Scientist: The target is UPF0102 protein DRI71_00315 from Bacteroidota, possibly one domain of it: MINRKRIGDRGEDNAVNFLLANGYEVLQRNFRFGRGEVDIIAQKSEILVFIEVKTRKNTNYGYPETFLSEPQQERIHLAAEEYVIQNKWQGNIRFDIISILWDADTSNFEHFEDAF

Our starting design is a 76-residue minibinder: RSARVYPSNLGALARPEVREFLRGLSDEELLREYDAARREYARDTAGGDAEKEARLLANGERNRERWLRRVERVLR

Folding the sequences together gives this model.
């Protein structure tokens, strides 16, 4: 039986590498507070970015707002608020989605800035 | 003006000068500031791509109430 955590870990590792290649500094992964969880917290310039990674297996694309349910969006926002308080961040923040298409010979990354 | 009240700009609310500016505003005035900031952000970020600009504005609309509740929580 394939471990679902194993598949998600490869997606997050790939997303981290994508972010590093695009000039982001990755600050933390899998931050949790209460019922909230954020896959990746990164920074580029003066913007702190909270990133959810979605791995897809087919070529049917959705717009970014269809990738996350409203309860999931709320949980991520709540976790981000706690991170900002704990780290005394005073700059702008942003919520992004990285979508990874998994079934091709080439990785296909879509980075949706300000997705939710 | 550009460093202002994005929907996710919780950190800026810790700054005394931002809090002072926002503290005297009504809910309508707060949302007006939010909407103006969202329009500027969407225009600058989209770089002339109308579909992208529309998507960013729609995200701003989705976050209006969350942002207002956050501001009210921090200021009051």
């Amino acid at each position: 039986m394939i471990n679902r955590k194993r598949i998600g870990d490869r997606g997050e590792d790939n997303a981290v590498n994508f972010l590093l290649a695009n000039g982001y500094e990755v600050l933390q992964r899998n931050f949790r507070f209460g019922r909230g969880e954020v896959d990746i917290i990164a920074q580029k310039s003066e913007i702190l970015v909270f990133i959810e990674v979605k791995t897809r297996k087919n070529t049917n694309y959705g717009y970014p707002e269809t990738f996350l349910s409203e309860p999931q969006q709320e949980r991520i926002h709540l976790a981000a608020e706690e991170y900002v308080i704990q780290n005394k961040w005073q700059g702008n923040i942003r919520f992004d989605i990285i979508s990874i298409l998994w079934d091709a010979d080439t990785s296909n990354f879509e980075h949706f800035e300000d997705a939710f | 003006r550009s460093a202002r009240v994005y929907p996710s700009n919780l950190g800026a609310l810790a700054r005394p000068e931002v809090r002072e500016f926002l503290r005297g505003l009504s809910d309508e005035e707060l949302l007006r500031e939010y909407d103006a900031a969202r329009r500027e952000y969407a225009r600058d970020t989209a770089g002339g791509d109308a579909e992208k600009e529309a998507r960013l504005l729609a995200n701003g609309e989705r976050n209006r109430e969350r942002w207002l509740r956050r501001v009210e929580r921090v200021l009051r």

How does it sit?

Colleague: Its N-terminal loop and first helix lie against target Val84 and the stretch from Gln90 to Phe95. Its fourth helix presents arginines to target Glu74, His77 and Glu81, while its third and fourth helices meet target Asp114. All structures and binding effects here are computed predictions, not measurements.

Scientist: Take the binder mutations Tyr41Ile, Asn63Ser and Arg70Met together. Tyr41 rests on target Asp114, Asn63 grazes target His77 and Phe116, and Arg70 bonds to target His77 and Glu81.

Colleague: The calculation strongly disfavors this mutant. No reliable pose emerges, so the loss cannot be traced to one mutation.

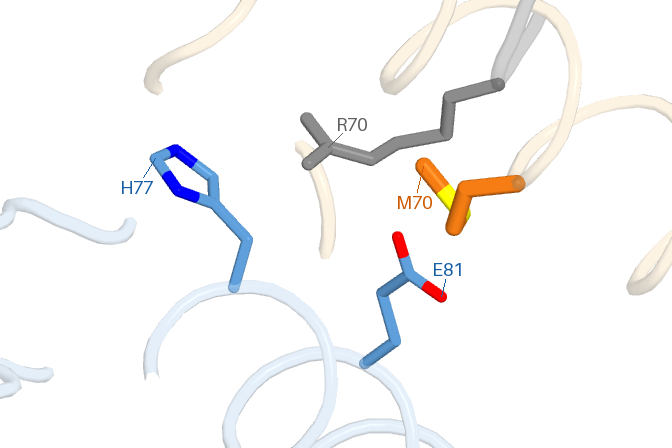
Arg70Met beside target His77 and Glu81, with the old side chain gray, the new one orange and target residues blue. Here and below, any dashes link polar atoms that lie close in one sampled model; the text follows the consensus of the predictions, so the two can differ.

Scientist: What about Ala3Gln, Arg66Gln and Arg70Lys? Ala3 has no steady partner, Arg66 and Arg70 form salt bridges with target Glu74 and Glu81 respectively, and both hydrogen-bond to target His77.

Colleague: Predicted affinity decreases. The binder shifts, Gln3 stays free, and Gln66 and Lys70 only brush the target. Losing both salt bridges may loosen the helix.

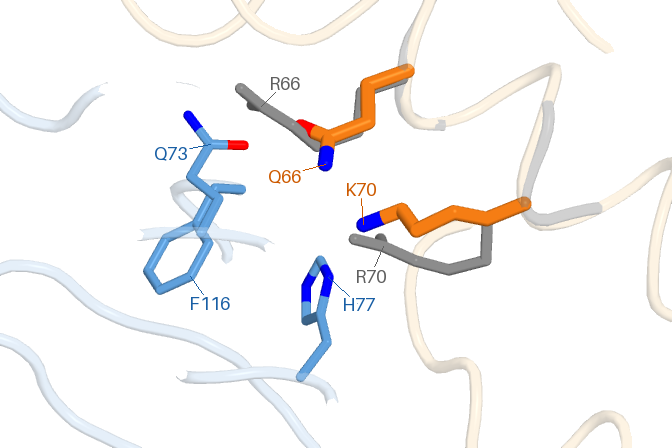
Arg66Gln and Arg70Lys near target Gln73, His77 and Phe116, with the old binder laid onto the new pose.

Scientist: And Arg70Phe alone, replacing that partner of target His77 and Glu81?

Colleague: Predicted binding is essentially unchanged. The pose shifts, and Phe70 lies against target Glu81, Val84 and Ile85. Nonpolar contact seems to compensate for the lost polar bonds.

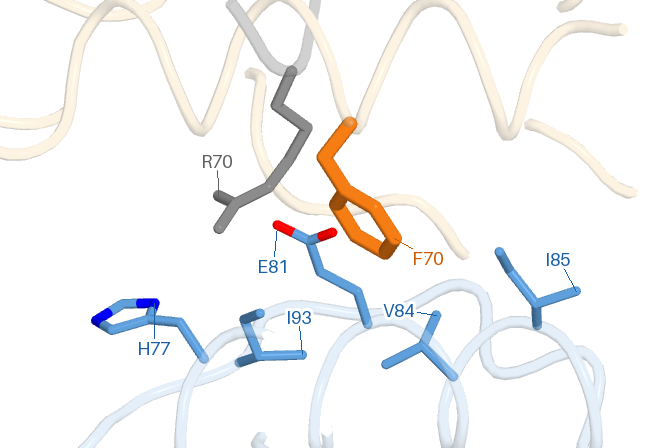
Arg70Phe with target His77, Glu81, Val84, Ile85 and Ile93.

Scientist: Consider Leu10Arg, Arg38Tyr and Arg66Leu. Leu10 touches target Glu81 and Val84, while Arg38 and Arg66 pair with target Asp114 and Glu74.

Colleague: That is a large predicted loss, with no dependable pose. Putting a charge on a partly nonpolar patch and removing salt bridges could both contribute.

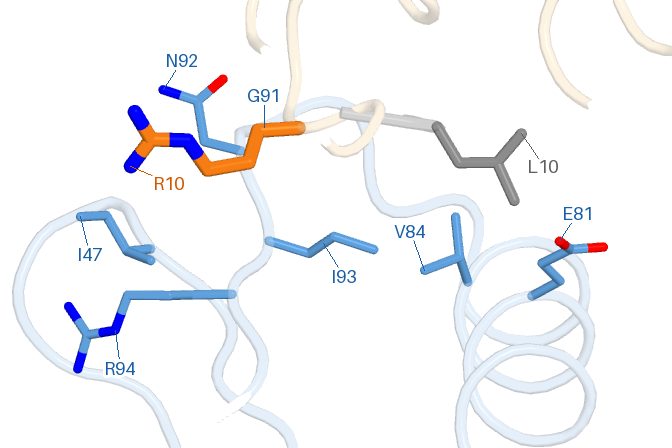
Leu10Arg near target Glu81, Val84 and Ile93, with the mutant laid onto the earlier pose.

Scientist: What does Ala14Asn do? Ala14, in the first helix, only skims target Gln90.

Colleague: It is predicted to boost binding greatly, and becomes the baseline. Asn14 hydrogen-bonds to the backbone of target Val84 and Trp89, and its own backbone bonds to target Gln90. Its amide probably satisfies exposed backbone groups where the target helix turns into a loop, which alanine's methyl cannot do.

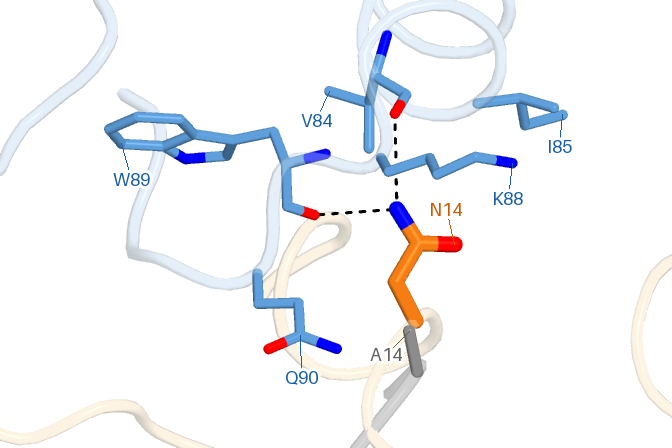
Ala14Asn with target Val84, Ile85, Lys88, Trp89 and Gln90.

Scientist: Now add Ser2Arg, Leu10Ile and Arg70Phe. In this baseline, Ser2 grazes target Glu46, Leu10 touches target Ile93, and Arg70 lies on target Glu81 and Ile85.

Colleague: This is a predicted gain, and all three carry into the new baseline. Arg2 forms a salt bridge with target Glu46, Ile10 nestles among target Ala80, Glu81, Val84 and Ile93, and Phe70 keeps the arginine's neighbors. Binder Arg73 also reaches target Glu82. Charge pairing and snugger packing may both help, but the credit cannot be divided.

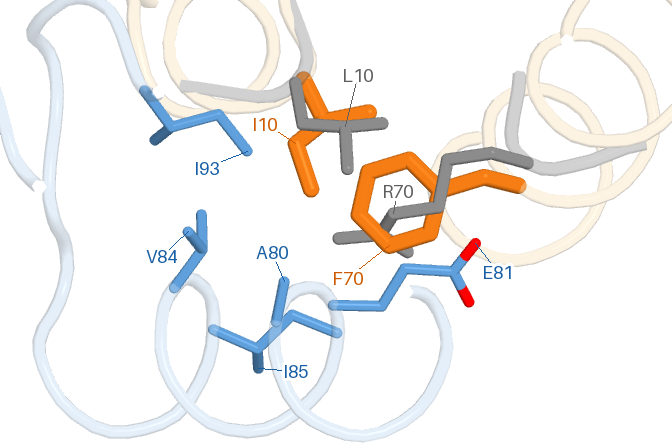
Leu10Ile and Arg70Phe with target Ala80, Glu81, Val84, Ile85 and Ile93.

Scientist: How about Asn9Gln, Arg32Ala and Val71Ala? Asn9 hydrogen-bonds to target Asn92 and the backbone of target Ile93. The others have no lasting contact.

Colleague: The prediction hardly moves, so the baseline stays. Gln9 loses the bond to target Asn92 but keeps the backbone bond, which may suffice. Neither alanine engages the target.

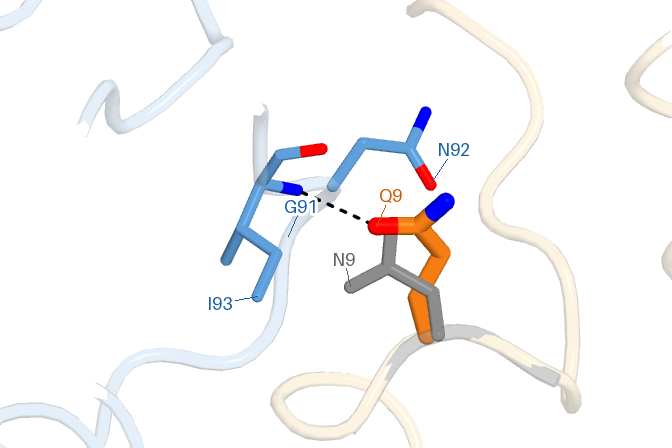
Asn9Gln with target Gly91, Asn92 and Ile93.

Scientist: Suppose Asn9Gln comes with Ala3Glu and Glu72Arg. Besides Asn9's bonds to target Asn92 and Ile93, Ala3's backbone bonds to target Glu46, while Glu72 has no partner.

Colleague: Predicted affinity decreases sharply. Glu3 makes no steady contact, nor does Arg72, and Gln9 bonds only to target Asn92. Binder Arg4 and Val5 lose their holds on target Asn92 and Gly91. Repulsion between Glu3 and target Glu46 is one possible cause.

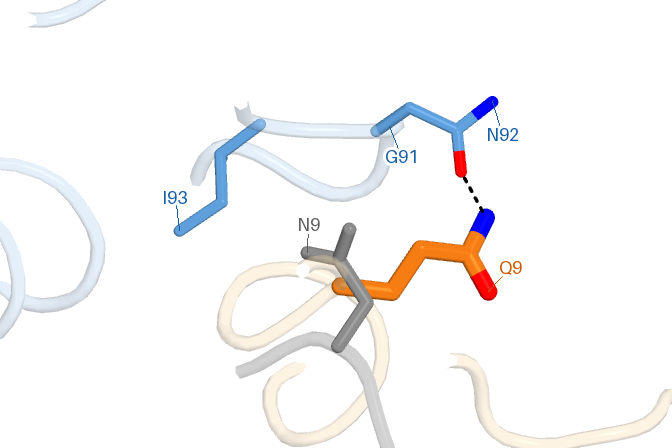
The Asn9Gln mutation beside target Gly91, Asn92 and Ile93.

Scientist: What of Ala12Val, Glu72Arg and Arg73Glu? Ala12 brushes target Gln90 and Gly91, Glu72 is free, and Arg73 pairs with target Glu81 and Glu82.

Colleague: The mutant is heavily disfavored by the calculation. The pose shifts, and none of the new residues holds the target. Reversing the charge facing those glutamates is a likely cause, though Glu72Arg is shared with the previous mutant and remains suspect.

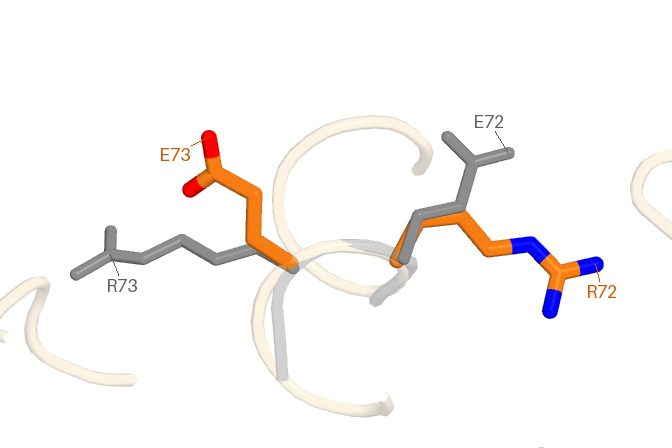
Arg73Glu and Glu72Arg, with the old binder laid onto the new pose and no target residue close enough to draw.

Scientist: Take Arg2Gln, Asn9Arg and Asn63Val. Arg2 pairs with target Glu46, Asn9 bonds to target Asn92 and Ile93, and Asn63 skims target His77 and Phe116.

Colleague: They are predicted to diminish binding greatly. The binder moves, Gln2 loses its partner, Arg9 merely leans on target Asn92, and Val63 stays marginal. The N-terminal loop probably loses too much anchoring.

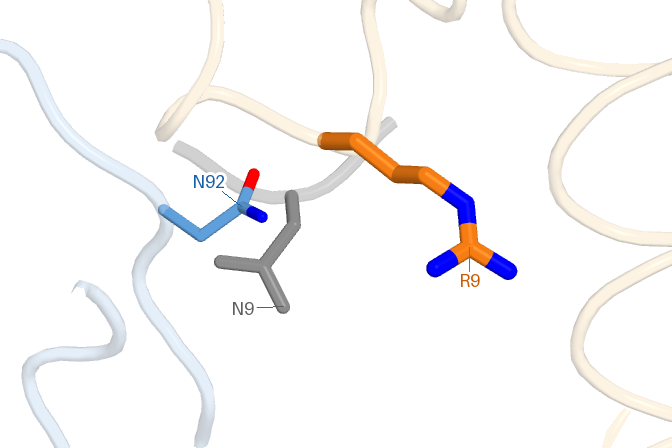
Asn9Arg beside target Asn92, with the old binder laid onto the new pose.

Scientist: And Arg2Phe, Ala12Gly and Arg66Gln? The arginines pair with target Glu46 and Glu74, and Ala12 grazes target Gln90 and Gly91.

Colleague: The predicted loss is large. Phe2 finds no partner, while Gly12 and Gln66 make only glancing contact. The missing salt bridges may explain it, and glycine could also destabilize the first helix.

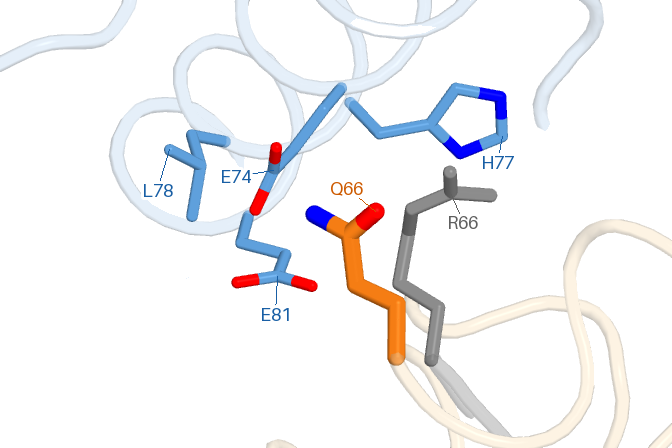
Arg66Gln with target Glu74, His77, Leu78 and Glu81.

Scientist: What does Asn9Gln do by itself to the bonds with target Asn92 and Ile93?

Colleague: The calculation rates it level with the baseline. Gln9 touches target Asn92 and bonds to the backbone of target Ile93, so either amide seems to fit. This points to Ala3Glu or Glu72Arg, or the combination, in the earlier loss.

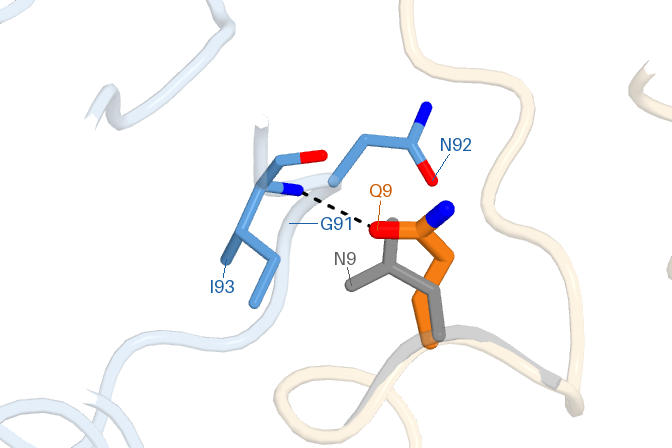
Asn9Gln alone, with target Gly91, Asn92 and Ile93.

Scientist: Consider Arg4Met, Val5Ile and Glu51Asp. Arg4's backbone bonds to target Asn92, Val5 rests on target Gly91 and Asn92, and Glu51 brushes target Tyr63.

Colleague: Predicted affinity holds steady, and the baseline stays. Met4 keeps the bond, as expected for a main-chain contact. Ile5 still covers target Gly91, and Asp51 gives up only a marginal touch.

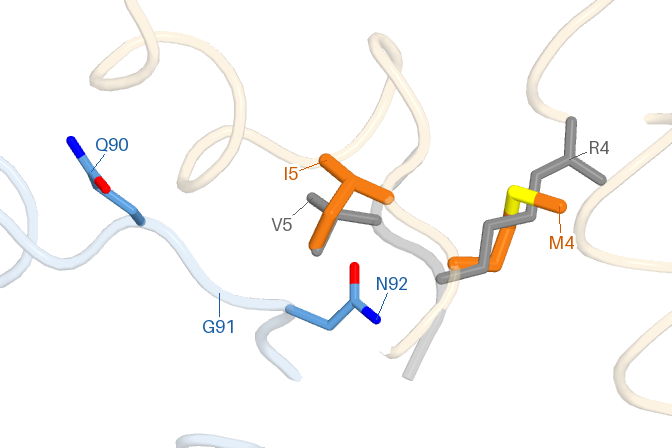
Val5Ile and Arg4Met with target Gln90, Gly91 and Asn92.

Scientist: And Ala3Gly, where the backbone bonds to target Glu46?

Colleague: The predicted effect is neutral. Gly3 has no steady contact, so that bond looks dispensable and probably does not explain the loss seen with glutamate there.

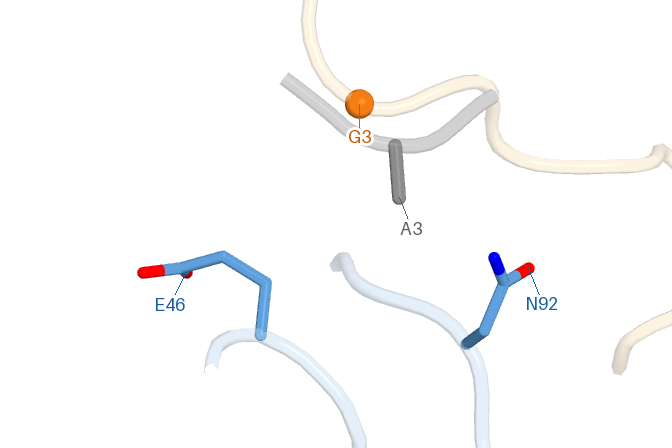
Ala3Gly with target Glu46 and Asn92.

Scientist: What about Arg2Gly, Asn14Asp and Asn59Ser? Arg2 pairs with target Glu46, Asn14 bonds to the backbone of target Val84 and Trp89, and Asn59 to that of target Asp114.

Colleague: The calculation strongly disfavors them and finds no reliable pose. Aspartate cannot donate hydrogen bonds to backbone carbonyls as asparagine can, which may matter, but the other sites change too.

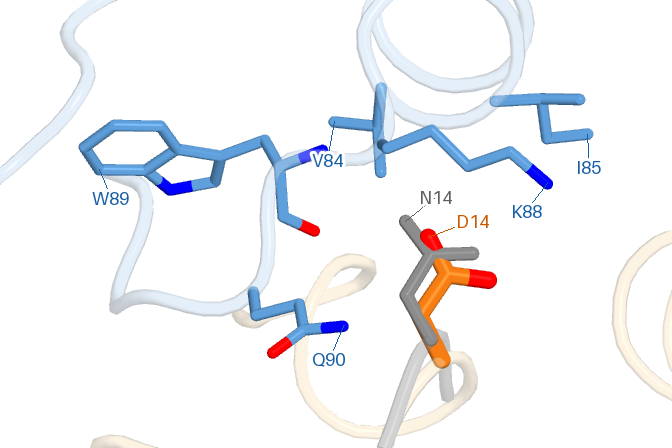
Asn14Asp with target Val84, Ile85, Lys88, Trp89 and Gln90.

Scientist: Then Asn14Met, Asn63Met and Arg66Lys? Asn14 grips the target from Val84 to Gln90, Asn63 skims target His77 and Phe116, and Arg66 pairs with target Glu74.

Colleague: Predicted affinity decreases steeply. Met14 only touches target Val84. Met63 settles against target His77 and Phe116, and Lys66 pairs with target Glu70 and Glu74. Since those two stay engaged, the lost hydrogen bonds of Asn14 are the likeliest cause.

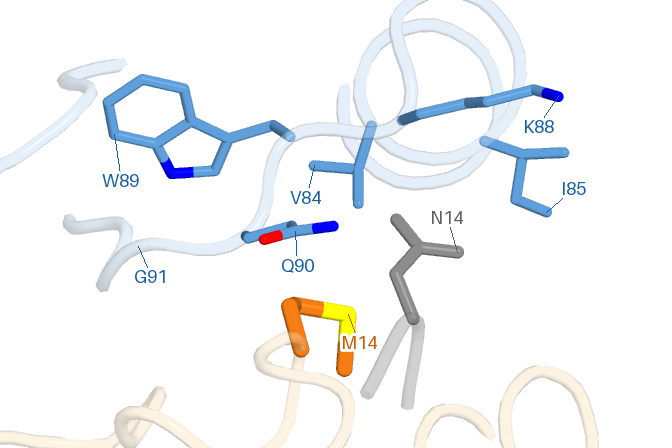
Asn14Met with target Val84, Ile85 and the loop from Lys88 to Gly91.

Scientist: How do Asn9Asp, Arg55Gln and Asn59Arg fare? Asn9 bonds to target Asn92 and Ile93, Arg55 is now free, and Asn59 bonds to target Asp114's backbone and touches target Phe116.

Colleague: They are predicted to diminish binding. Asp9 keeps its bond to target Ile93 but not to Asn92, Gln55 stays free, and Arg59 adds a salt bridge with target Asp114, which binder Leu56 no longer touches. These contacts do not clearly explain the loss.

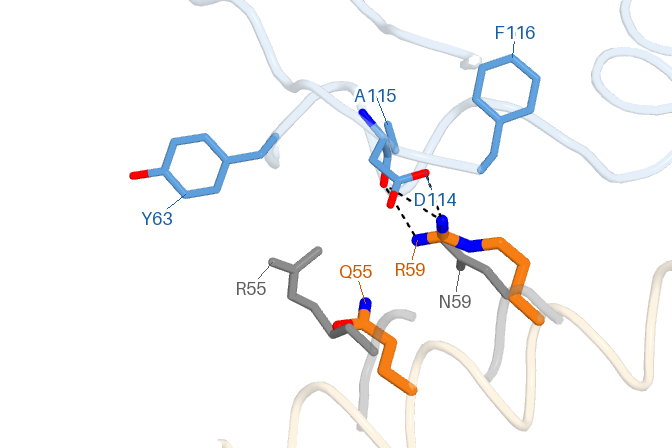
Asn59Arg and Arg55Gln with target Tyr63, Asp114, Ala115 and Phe116.

Scientist: And Arg62Met? Arg62, in the fourth helix, lies against target Glu65.

Colleague: It brings a large predicted loss. The pose shifts, Met62 meets target Glu70 and Gln73, and distant binder Arg4 and Val5 lose their contacts. The positive charge may help position the helix on this acidic surface, even without a steady salt bridge.

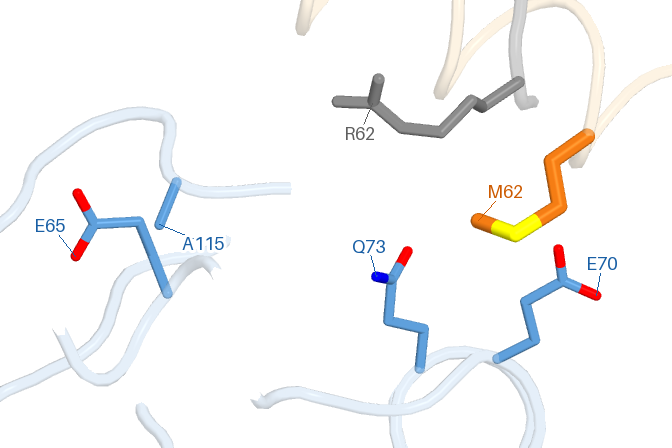
Arg62Met with target Glu65, Glu70, Gln73 and Ala115.

Scientist: Which design comes out best overall?

Colleague: The one carrying Ser2Arg, Leu10Ile, Ala14Asn and Arg70Phe, with a confidently modelled interface and a large predicted gain over the start: RRARVYPSNIGALNRPEVREFLRGLSDEELLREYDAARREYARDTAGGDAEKEARLLANGERNRERWLRFVERVLR

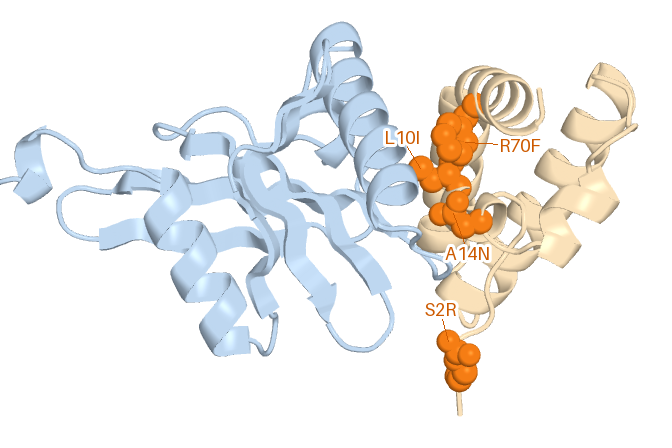
The whole final complex, with the target pale blue, the binder pale orange and the side chains that differ from the start as orange spheres.

Scientist: So what does this target want from a binder?

Colleague: Most clearly, the predictions favor asparagine at binder position 14, bonding to the backbone of target Val84 and Trp89, and arginine at 62, near target Glu65. They also favor positive side chains at binder positions 2, 66 and 73, facing target Glu46, Glu74 and the Glu81 and Glu82 pair, though that evidence comes from combined mutations.

Nonpolar residues suit the patch around target Val84, Ile85 and Ile93, with isoleucine at binder position 10 and phenylalanine at 70, although the latter alone is neutral on the starting design. Binder position 9 accepts either amide, bonding to target Ile93's backbone, and Asn59 is best kept against target Asp114 and Phe116. Binder positions 4 and 5 hold the target's Gly91 and Asn92 but tolerate some change.

The predictions argue against replacing Asn14 or Arg62, stripping positive charge from the acidic patches, or placing acids opposite target glutamates. An added salt bridge does not guarantee a predicted gain.